Designing a nanobody against an acetolactate synthase small subunit

The site on this target, the small subunit of acetolactate synthase from Spirochaetia, posed a problem of mixed chemistry. A helix and a neighbouring strand presented nonpolar side chains and exposed backbone among acidic and basic residues. A binder had to cover the nonpolar surface while replacing the hydrogen bonds that the polar groups would otherwise make with water.

Target sequence: MRTRSRKSNTLTSVNTRAGKENRYKQYAISLYVSNKPGVLIRIALVFARRGYNIDSLAVSSANDPSFSWMHIVASGDEGTLDQILRQLEKLVDVIKAEPHVYDNALERELALVKIRASLKERTQILEIAHALTCRIADVSETTITLELAGSPGKIDTLHAMVAEFDILEFIRTGKIMLPRGEEAGVGTAGGR

Starting nanobody, 124 residues: QVQLVESGGGLVQPGGSLRLSCAASGFTSSLGNMGWFRQDPGKEREFVAALSLLSGRTAYADSVKGRFTISRDNAKNTLYLQMNNPKPEDTAVYYCARTAFYVRDPRAFEYAYWGQGTQVTVSS

Computed backbone of the complex, before any changes:
Amino acid sequence: MRTRSRKSNTLTSVNTRAGKENRYKQYAISLYVSNKPGVLIRIALVFARRGYNIDSLAVSSANDPSFSWMHIVASGDEGTLDQILRQLEKLVDVIKAEPHVYDNALERELALVKIRASLKERTQILEIAHALTCRIADVSETTITLELAGSPGKIDTLHAMVAEFDILEFIRTGKIMLPRGEEAGVGTAGGR
Amino acid sequence: QVQLVESGGGLVQPGGSLRLSCAASGFTSSLGNMGWFRQDPGKEREFVAALSLLSGRTAYADSVKGRFTISRDNAKNTLYLQMNNPKPEDTAVYYCARTAFYVRDPRAFEYAYWGQGTQVTVSS
């Protein structure tokens, strides 16, 4: 299987001028926001104006349907996260904001992968699914579809283990994040 | 590990001034909100003032606006409450508190970390 390397348009991670080295860093941010039209666009613009690329976005209604939670993974220049957070604080619809820079958060993501498989290959794929505790979401005469809910790293492992097969579709949701233990996160129900 | 320690409480005359301090230590993040709350025995904690550690935005309870000022010293990681023109009604135990992350309208339940409190008594 030949796979083209996906390179960022940005070559700044290892290229330095005399003086300070510039590095792109990836940050995860959880938001609790008003569930109104236009809120997502305004949030995305905060990242874009500061040169951050949004790598993944997961959004869903909160327990109170007037609000939503958002989990954003974004990358950009080191040291600009504070500026993004300052801009998010200015948005009236941003009710809570939690950057996950220093915390050991629980991270989860869902993936579905459809693979074209011969009868021989099906046996190998089922062994991989068992090893990673995948569910079998669908089976046809020529395809098998795996479902895996787990850490982003576990989903990366699944992708790597099935890479030699004819992958027809590989879809992943992006991660959601929840503080470990007794710490409250942005998804905490208000008033309690 | 994490700790908030209030100081500066005591007796004060009506119309005088008093400055409360709250030293924060052990926190790995400098983000979120810090605030002052107060409580009379047998009553619920009352919001006094808060600020965002990142932006410096402040909020005050109506009962203290114009008299109390919240501020902080980033270098010392210390929060202050300057209490000017205190009234007998301001007598309470004052608590320093901090959230784990930014909250636009922080009510008491949003604060994860609390100090032990410091007594302020305004003489009658």

Residues are numbered sequentially along each chain, not by an antibody scheme. All structures and outcomes here were computed from models of the interface, and none was measured. Each variant was built from the best design so far, called the parent, and compared with it.

1. The edit p.Tyr102Lys replaced a CDR3 residue that lay against target Glu89 and Ala97 and formed a backbone hydrogen bond with Ala97. Under this edit, predicted binding was far worse, and the parent was kept. The variant could not be placed reliably on the target. A lysine might have been expected to suit Glu89, but its flexible, charged chain probably could not replace the broad packing face of a ring.

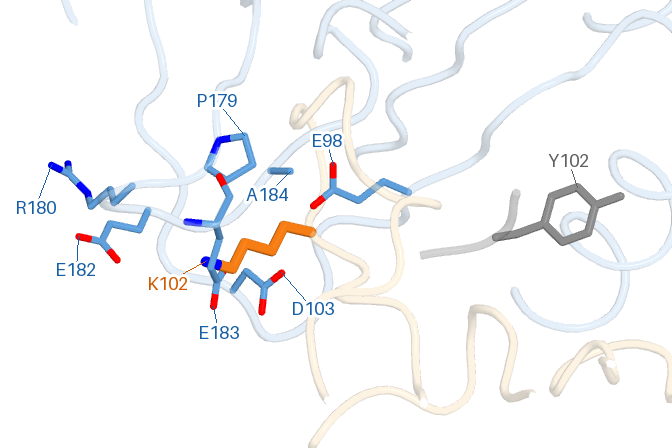
The p.Tyr102Lys variant overlaid on the parent's pose near target Glu98, Glu182 and Glu183, with the old side chain gray, the new one orange and target residues blue. These views use one predicted model apiece and draw its polar contacts as dashes; the text counts only contacts that most of the models share.

2. The edit p.Ser29Thr added a methyl group to a CDR1 residue that had no consistent target contact. The variant's predicted affinity increased, and it became the parent. Thr29 grazed the target's Tyr102, while binder Arg107 came near the similarly charged target Arg192. These contacts hardly explained the gain, although a branched side chain may have steadied the loop.

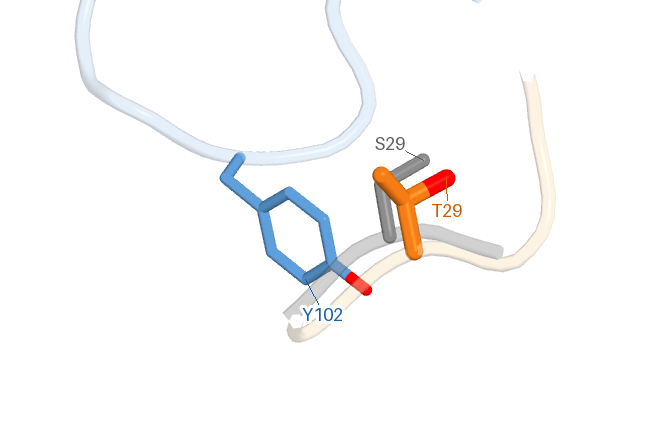
The p.Ser29Thr edit beside the target's Tyr102.

3. The edit p.Leu31Phe enlarged a CDR1 side chain that rested on target Leu85 and Pro99. Given this edit, modelled binding rose, and the phenylalanine was carried forward. Phe31 kept both contacts and also reached target Val101. The larger ring probably covered this nonpolar patch more fully, shielding more of it from water without introducing a polar group that needed a partner.

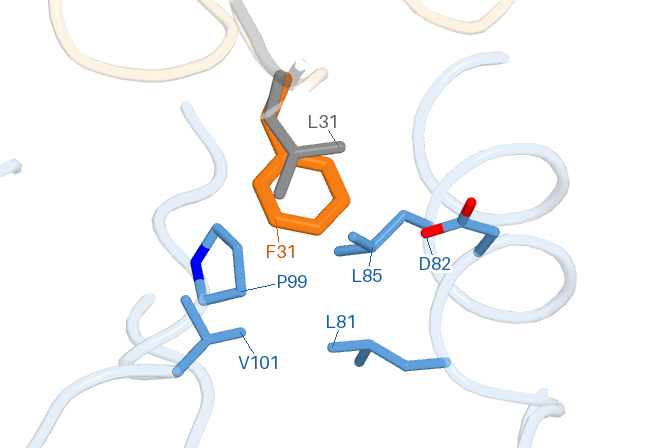
The p.Leu31Phe edit among target Leu85, Pro99 and Val101.

4. The edit p.Glu110Gln neutralized a CDR3 residue that formed a salt bridge with target Lys96. Should the binder carry it, the prediction ran, affinity would fall, so Glu110 stayed. The glutamine only brushed target Gly190 and Arg192. Binder Phe101 also lost its contact with target Ala97, and binder Val103 its contact with Lys96. Because the two side chains are almost the same size, the charge was probably what mattered, perhaps also by holding the loop against the strand.

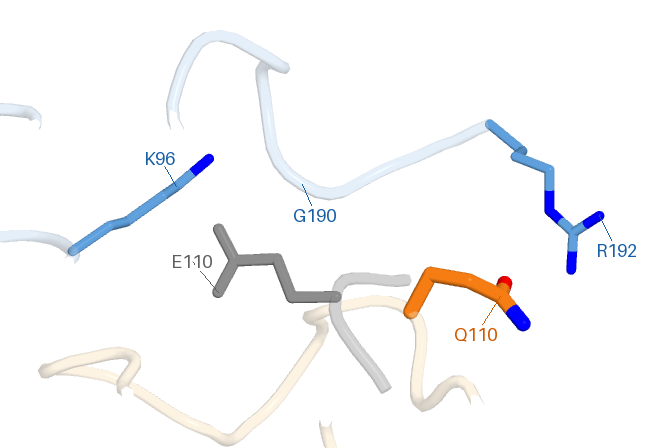
The p.Glu110Gln edit with target Lys96, Gly190 and Arg192.

5. The edit p.Tyr102His put a smaller, more polar ring at the binder position that touched target Glu89 and Ala97. Relative to the parent, it greatly weakened the predicted association and was discarded. His102 retained the packing and the backbone bond, but its neighbours shifted. Binder Phe31 exchanged target Val101 for Ala97, Phe101 left Ala97, and Val103 left target Lys96. Aromaticity alone was evidently insufficient, and histidine may have been too small or too costly to strip of water.

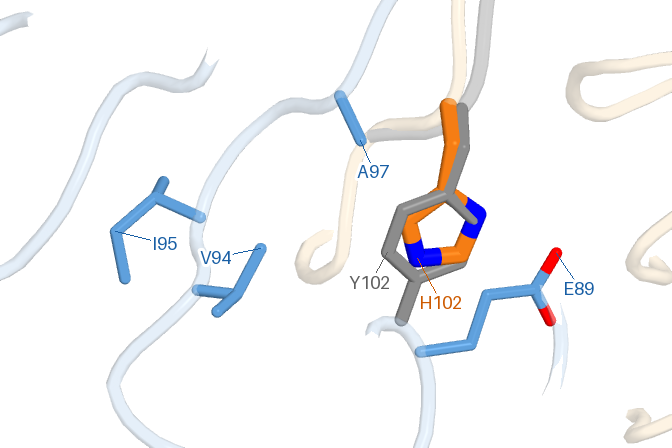
The p.Tyr102His edit with target Glu89, Val94, Ile95 and Ala97.

6. The variant p.Phe31Leu + p.Ser55Tyr + p.Phe101Leu altered every CDR. Phe31 had covered the nonpolar patch, Ser55 had hydrogen-bonded to target Glu89, and Phe101 had lain across target Lys96, Ala97, Glu98, Gly185 and Val186. Under these edits, computed binding was far worse, and the parent stood. No dependable binding mode emerged. The return to Leu31 undid an earlier gain, but lost packing at position 101 or crowding at position 55 could also have contributed.

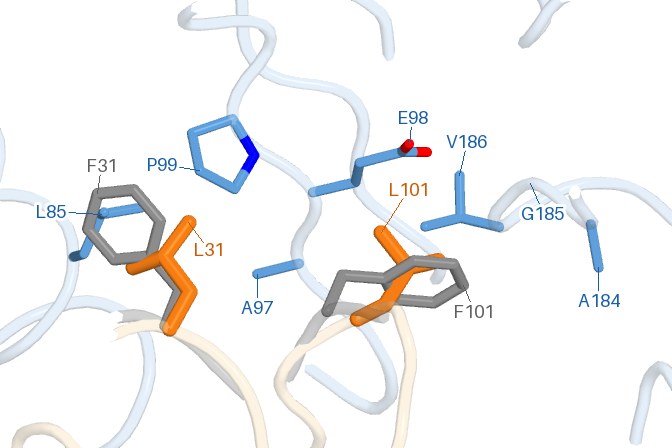
The p.Phe101Leu and p.Phe31Leu edits overlaid on the parent's pose, near target Leu85, Glu98, Pro99 and Val186.

7. In p.Ser30Gly + p.Leu54Arg + p.Tyr102His, the binder gave up a serine that grazed target Asp82 and the tyrosine over target Glu89 and Ala97. It also lost a CDR2 leucine that packed against the helix at Asp82, Leu85 and Arg86, with its backbone bonded to Arg86. The variant's predicted affinity decreased sharply, and it was set aside. Its position on the target was uncertain. His102 had been very unfavorable alone, so any further cost, such as repulsion between Arg54 and target Arg86, could not be separated out.

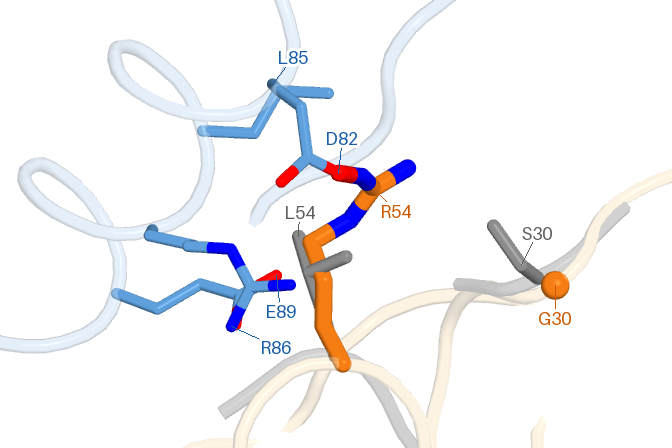
The p.Leu54Arg and p.Ser30Gly edits near target Asp82, Leu85, Arg86 and Glu89.

8. The edit p.Thr28Ile made a CDR1 residue more hydrophobic where it lightly touched the target's Tyr102. Given this edit, predicted binding stayed about level, and Thr28 was retained. The isoleucine did pack against the tyrosine. At the rim of the interface, the extra contact may have been too exposed to count for much.

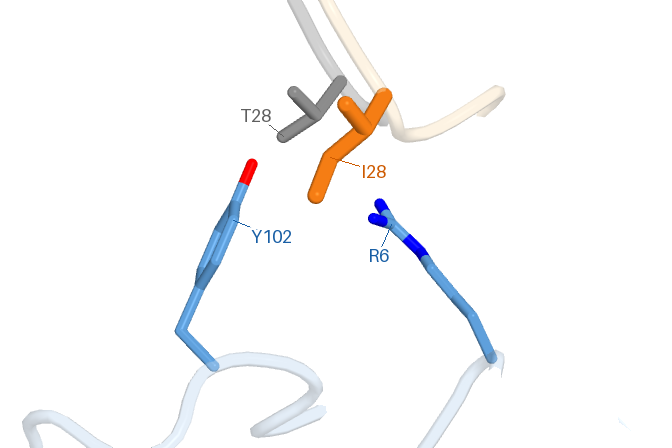
The p.Thr28Ile edit with the target's Arg6 and Tyr102.

9. The variant p.Phe101Tyr + p.Tyr102Met + p.Arg104Tyr changed both CDR3 rings that lay along the target strand, together with a nearby arginine. Arg104 had hydrogen-bonded to the backbone of target Glu89, Leu91, Val92 and Val94, packed on Val92 and Ile95, and paired its own backbone with that of Ile95. With these edits, affinity was expected to fall steeply, and none was adopted. The model found no convincing arrangement of the complex. Tyrosine cannot donate hydrogen bonds in several directions as arginine does, which offered one plausible cause, though the other edits may have shared responsibility.

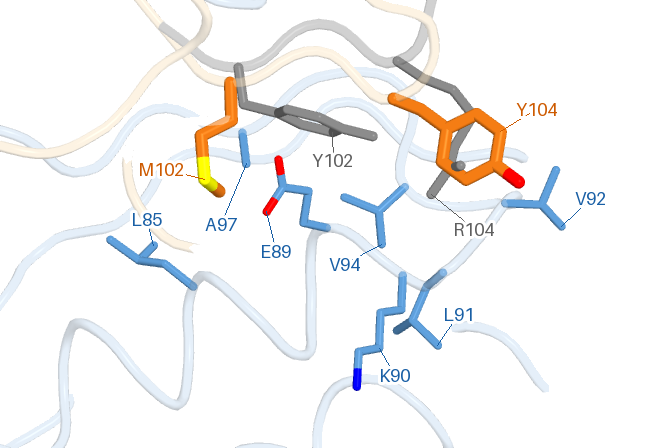
The p.Arg104Tyr and p.Tyr102Met edits near target Glu89, Leu91, Val92, Val94 and Ala97.

10. The variant p.Tyr102Phe + p.Phe109Asp + p.Tyr111Phe removed the hydroxyl from the ring over target Glu89 and Ala97, and changed CDR3 residues 109 and 111, which had no persistent target contact in the parent. Relative to that parent, the edits strengthened the predicted association, and all were carried forward. Phe102 preserved the tyrosine's contacts, Asp109 just reached target Gly190, and Phe111 remained out of steady contact. The hydroxyl at position 102 therefore seemed dispensable, but the contacts did not reveal which edit supplied the gain.

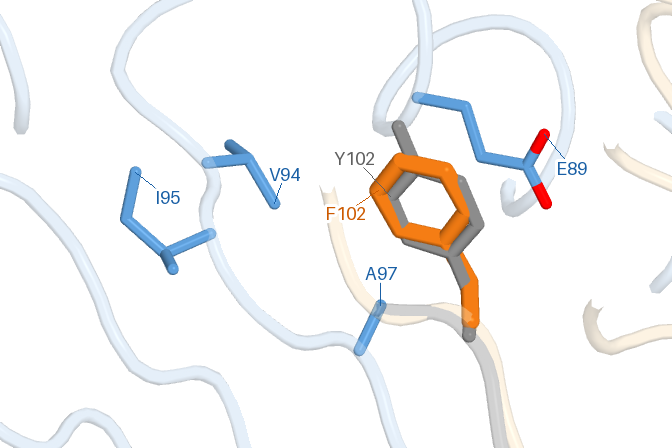
The p.Tyr102Phe edit with target Glu89, Val94, Ile95 and Ala97.

11. The edit p.Phe102Leu substituted an aliphatic side chain for the ring against target Glu89 and Ala97. Under this edit, modelled binding was worse, so Phe102 remained. Leu102 touched the same residues and kept the backbone bond, so no lost partner explained the decline. Its smaller, branched surface probably fitted less closely. Taken with the larger penalties for lysine and histidine, this suggested a need for both nonpolar character and a broad, flat face.

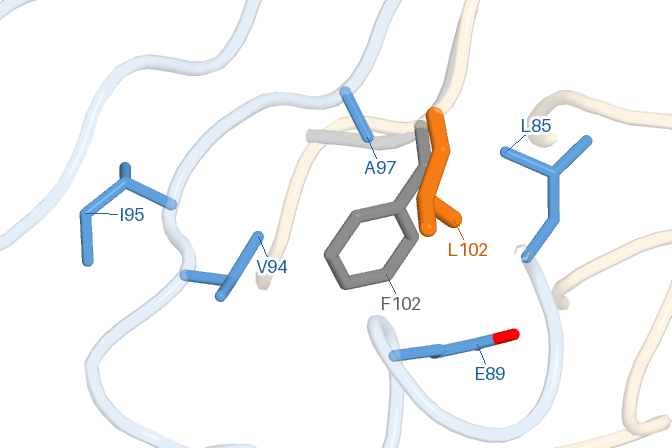
The p.Phe102Leu edit with target Leu85, Glu89, Val94, Ile95 and Ala97.

12. The edit p.Phe101Glu introduced an acid where the binder's ring had spanned target Lys96, Ala97, Glu98, Gly185 and Val186. The variant's computed affinity decreased greatly, and the parent was kept. The nanobody adopted a different pose, in which Glu101 made no lasting target contact. In the original pose, the edit would have removed a large packing surface and put a negative charge near Glu98, which probably outweighed any attraction to Lys96.

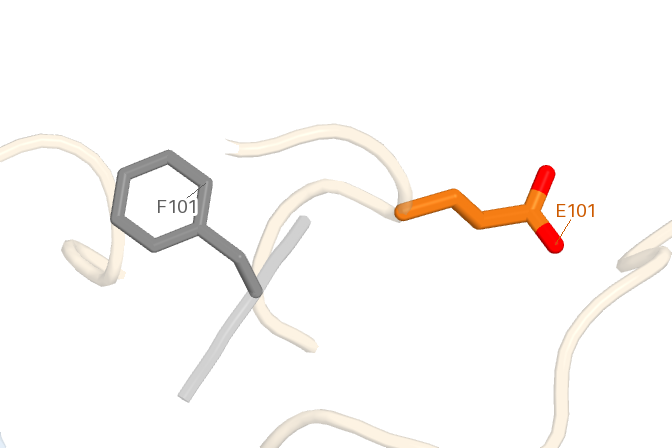
The p.Phe101Glu edit, with the parent overlaid on the variant's pose and no target residue within drawing range.

13. The variant p.Thr29Ile + p.Phe31Asp + p.Phe101Leu replaced a threonine that now rested on the target's Tyr102, the ring on target Leu85, Pro99 and Val101, and the ring beside target Glu98 and Val186. Given these edits, predicted binding dropped a long way, and they were not kept. No well-defined complex was obtained. Burying aspartate on a nonpolar patch was a likely liability, although Leu101 had also appeared in variant 6 and no edit was isolated here.

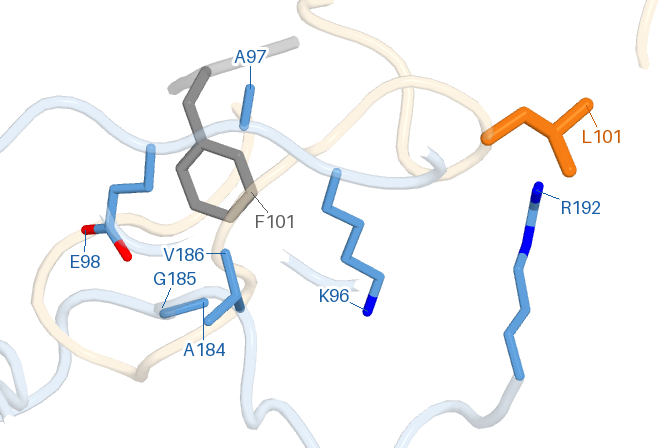
The p.Phe101Leu edit overlaid on the parent's pose, near target Lys96, Ala97, Glu98, Gly185 and Val186.

14. The variant p.Thr29Asp + p.Leu54Asn + p.Arg107Ser changed the threonine on the target's Tyr102 and the leucine on target Asp82 and Leu85. It also removed a CDR3 arginine that bonded to the backbone of target Gly190 and lay against Arg192. With these edits, affinity was expected to fall, and the parent stood. Asp29 hydrogen-bonded to the target tyrosine, and Asn54 to Arg86 and the Asp82 backbone. However, position 54 lost its packing on Leu85, Ser107 only skimmed Gly190 and Gly191, and binder Ser30 lost a hydrogen bond to Asp82. The new polar bonds, which had to compete with water, apparently did not repay these losses.

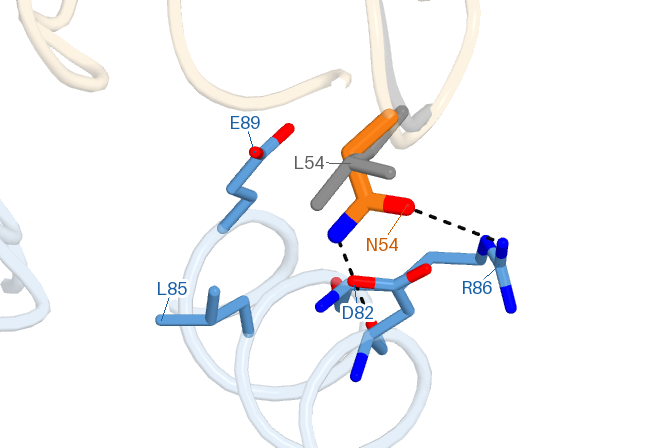
The p.Leu54Asn edit with target Asp82, Leu85, Arg86 and Glu89.

15. The variant p.Phe101Arg + p.Phe102Trp + p.Asp109His replaced both CDR3 rings along the target strand and the aspartate that grazed target Gly190. Relative to the parent, these edits weakened the predicted association and were dropped. Arg101 formed a salt bridge with target Glu98 and bonded to the Ala184 backbone, but no longer packed on Lys96 or Ala97. Trp102 hydrogen-bonded to target Glu89 and extended onto Val94, Ile95 and Lys96, while His109 made only glancing contacts. Binder Ala100 gained target Glu183, but in CDR1 Phe31 lost target Leu85 and Val101, and Ser30 lost its bond to Asp82. The bulkier CDR3 may have gained its contacts at the expense of CDR1.

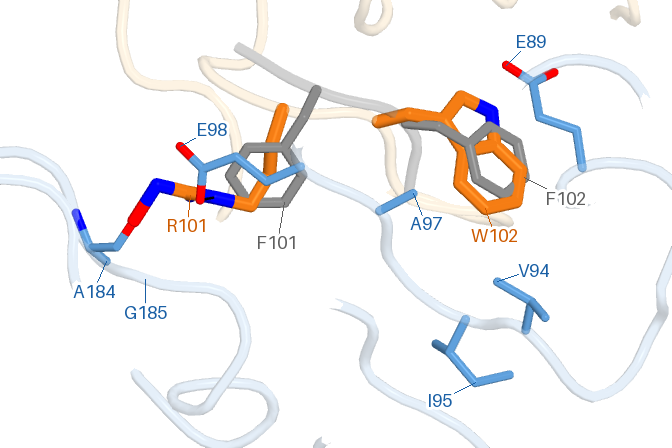
The p.Phe101Arg and p.Phe102Trp edits with target Glu89, Val94, Ile95, Ala97, Glu98 and Ala184.

16. The variant p.Ser52His + p.Leu54Glu + p.Phe102His altered a CDR2 serine hydrogen-bonded to target Glu89, the leucine on target Asp82 and Leu85, and the ring over Glu89 and Ala97. Under these edits, predicted binding was far worse, and the parent was retained. The binder had no clearly preferred placement. Histidine at position 102 was already a known liability in these models, and crowding at position 52 or repulsion between Glu54 and target Asp82 may have added to it.

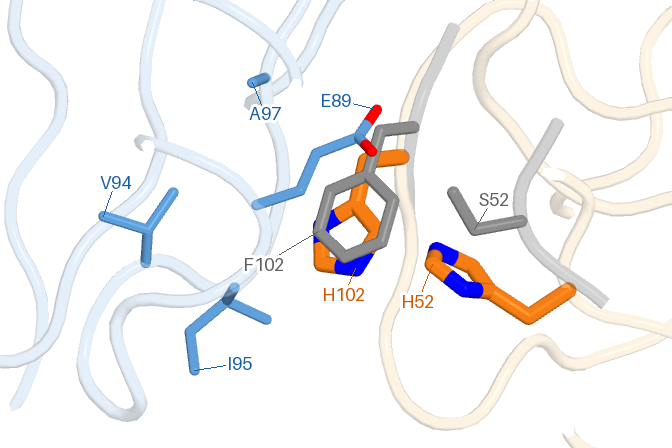
The p.Phe102His and p.Ser52His edits near target Glu89, Val94, Ile95 and Ala97.

The best design overall was variant 10, which differed from the start by p.Ser29Thr + p.Leu31Phe + p.Tyr102Phe + p.Phe109Asp + p.Tyr111Phe. Its interface was modelled with confidence, and its predicted binding was far better than that of the starting nanobody.

Final sequence: QVQLVESGGGLVQPGGSLRLSCAASGFTTSFGNMGWFRQDPGKEREFVAALSLLSGRTAYADSVKGRFTISRDNAKNTLYLQMNNPKPEDTAVYYCARTAFFVRDPRADEFAYWGQGTQVTVSS

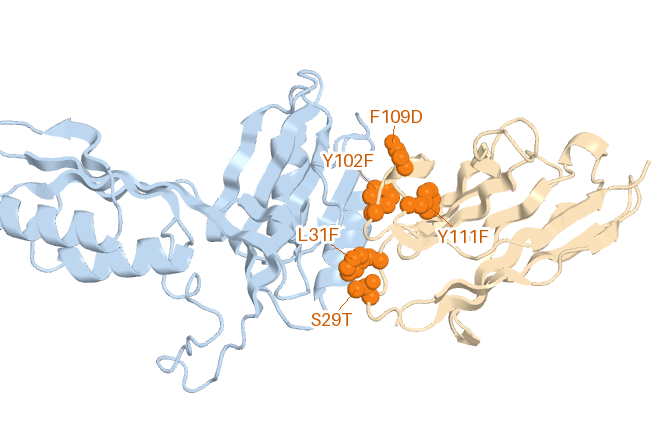
The whole final complex, with the target pale blue, the binder pale orange and the side chains that differ from the start shown as orange spheres.

The predictions favored a binder with broad aromatic side chains at three positions: Phe31 on target Leu85, Pro99 and Val101, Phe101 between the target strand and Gly185 and Val186, and Phe102 over target Glu89 and Ala97. They also favored an acid at binder position 110 to pair with target Lys96, and threonine over serine at position 29. The best design retained Ser52 and Ser55 as small hydrogen-bond donors to target Glu89, Leu54 against the helix, and Arg104 and Arg107 bonded to the target backbone, although these were only ever changed alongside other edits.

The clearest things to avoid, by these predictions, were lysine, histidine or leucine at binder position 102, glutamate at 101, and loss of the charge at 110. Variants that gained hydrogen bonds or a salt bridge while giving up nonpolar packing were also disfavored.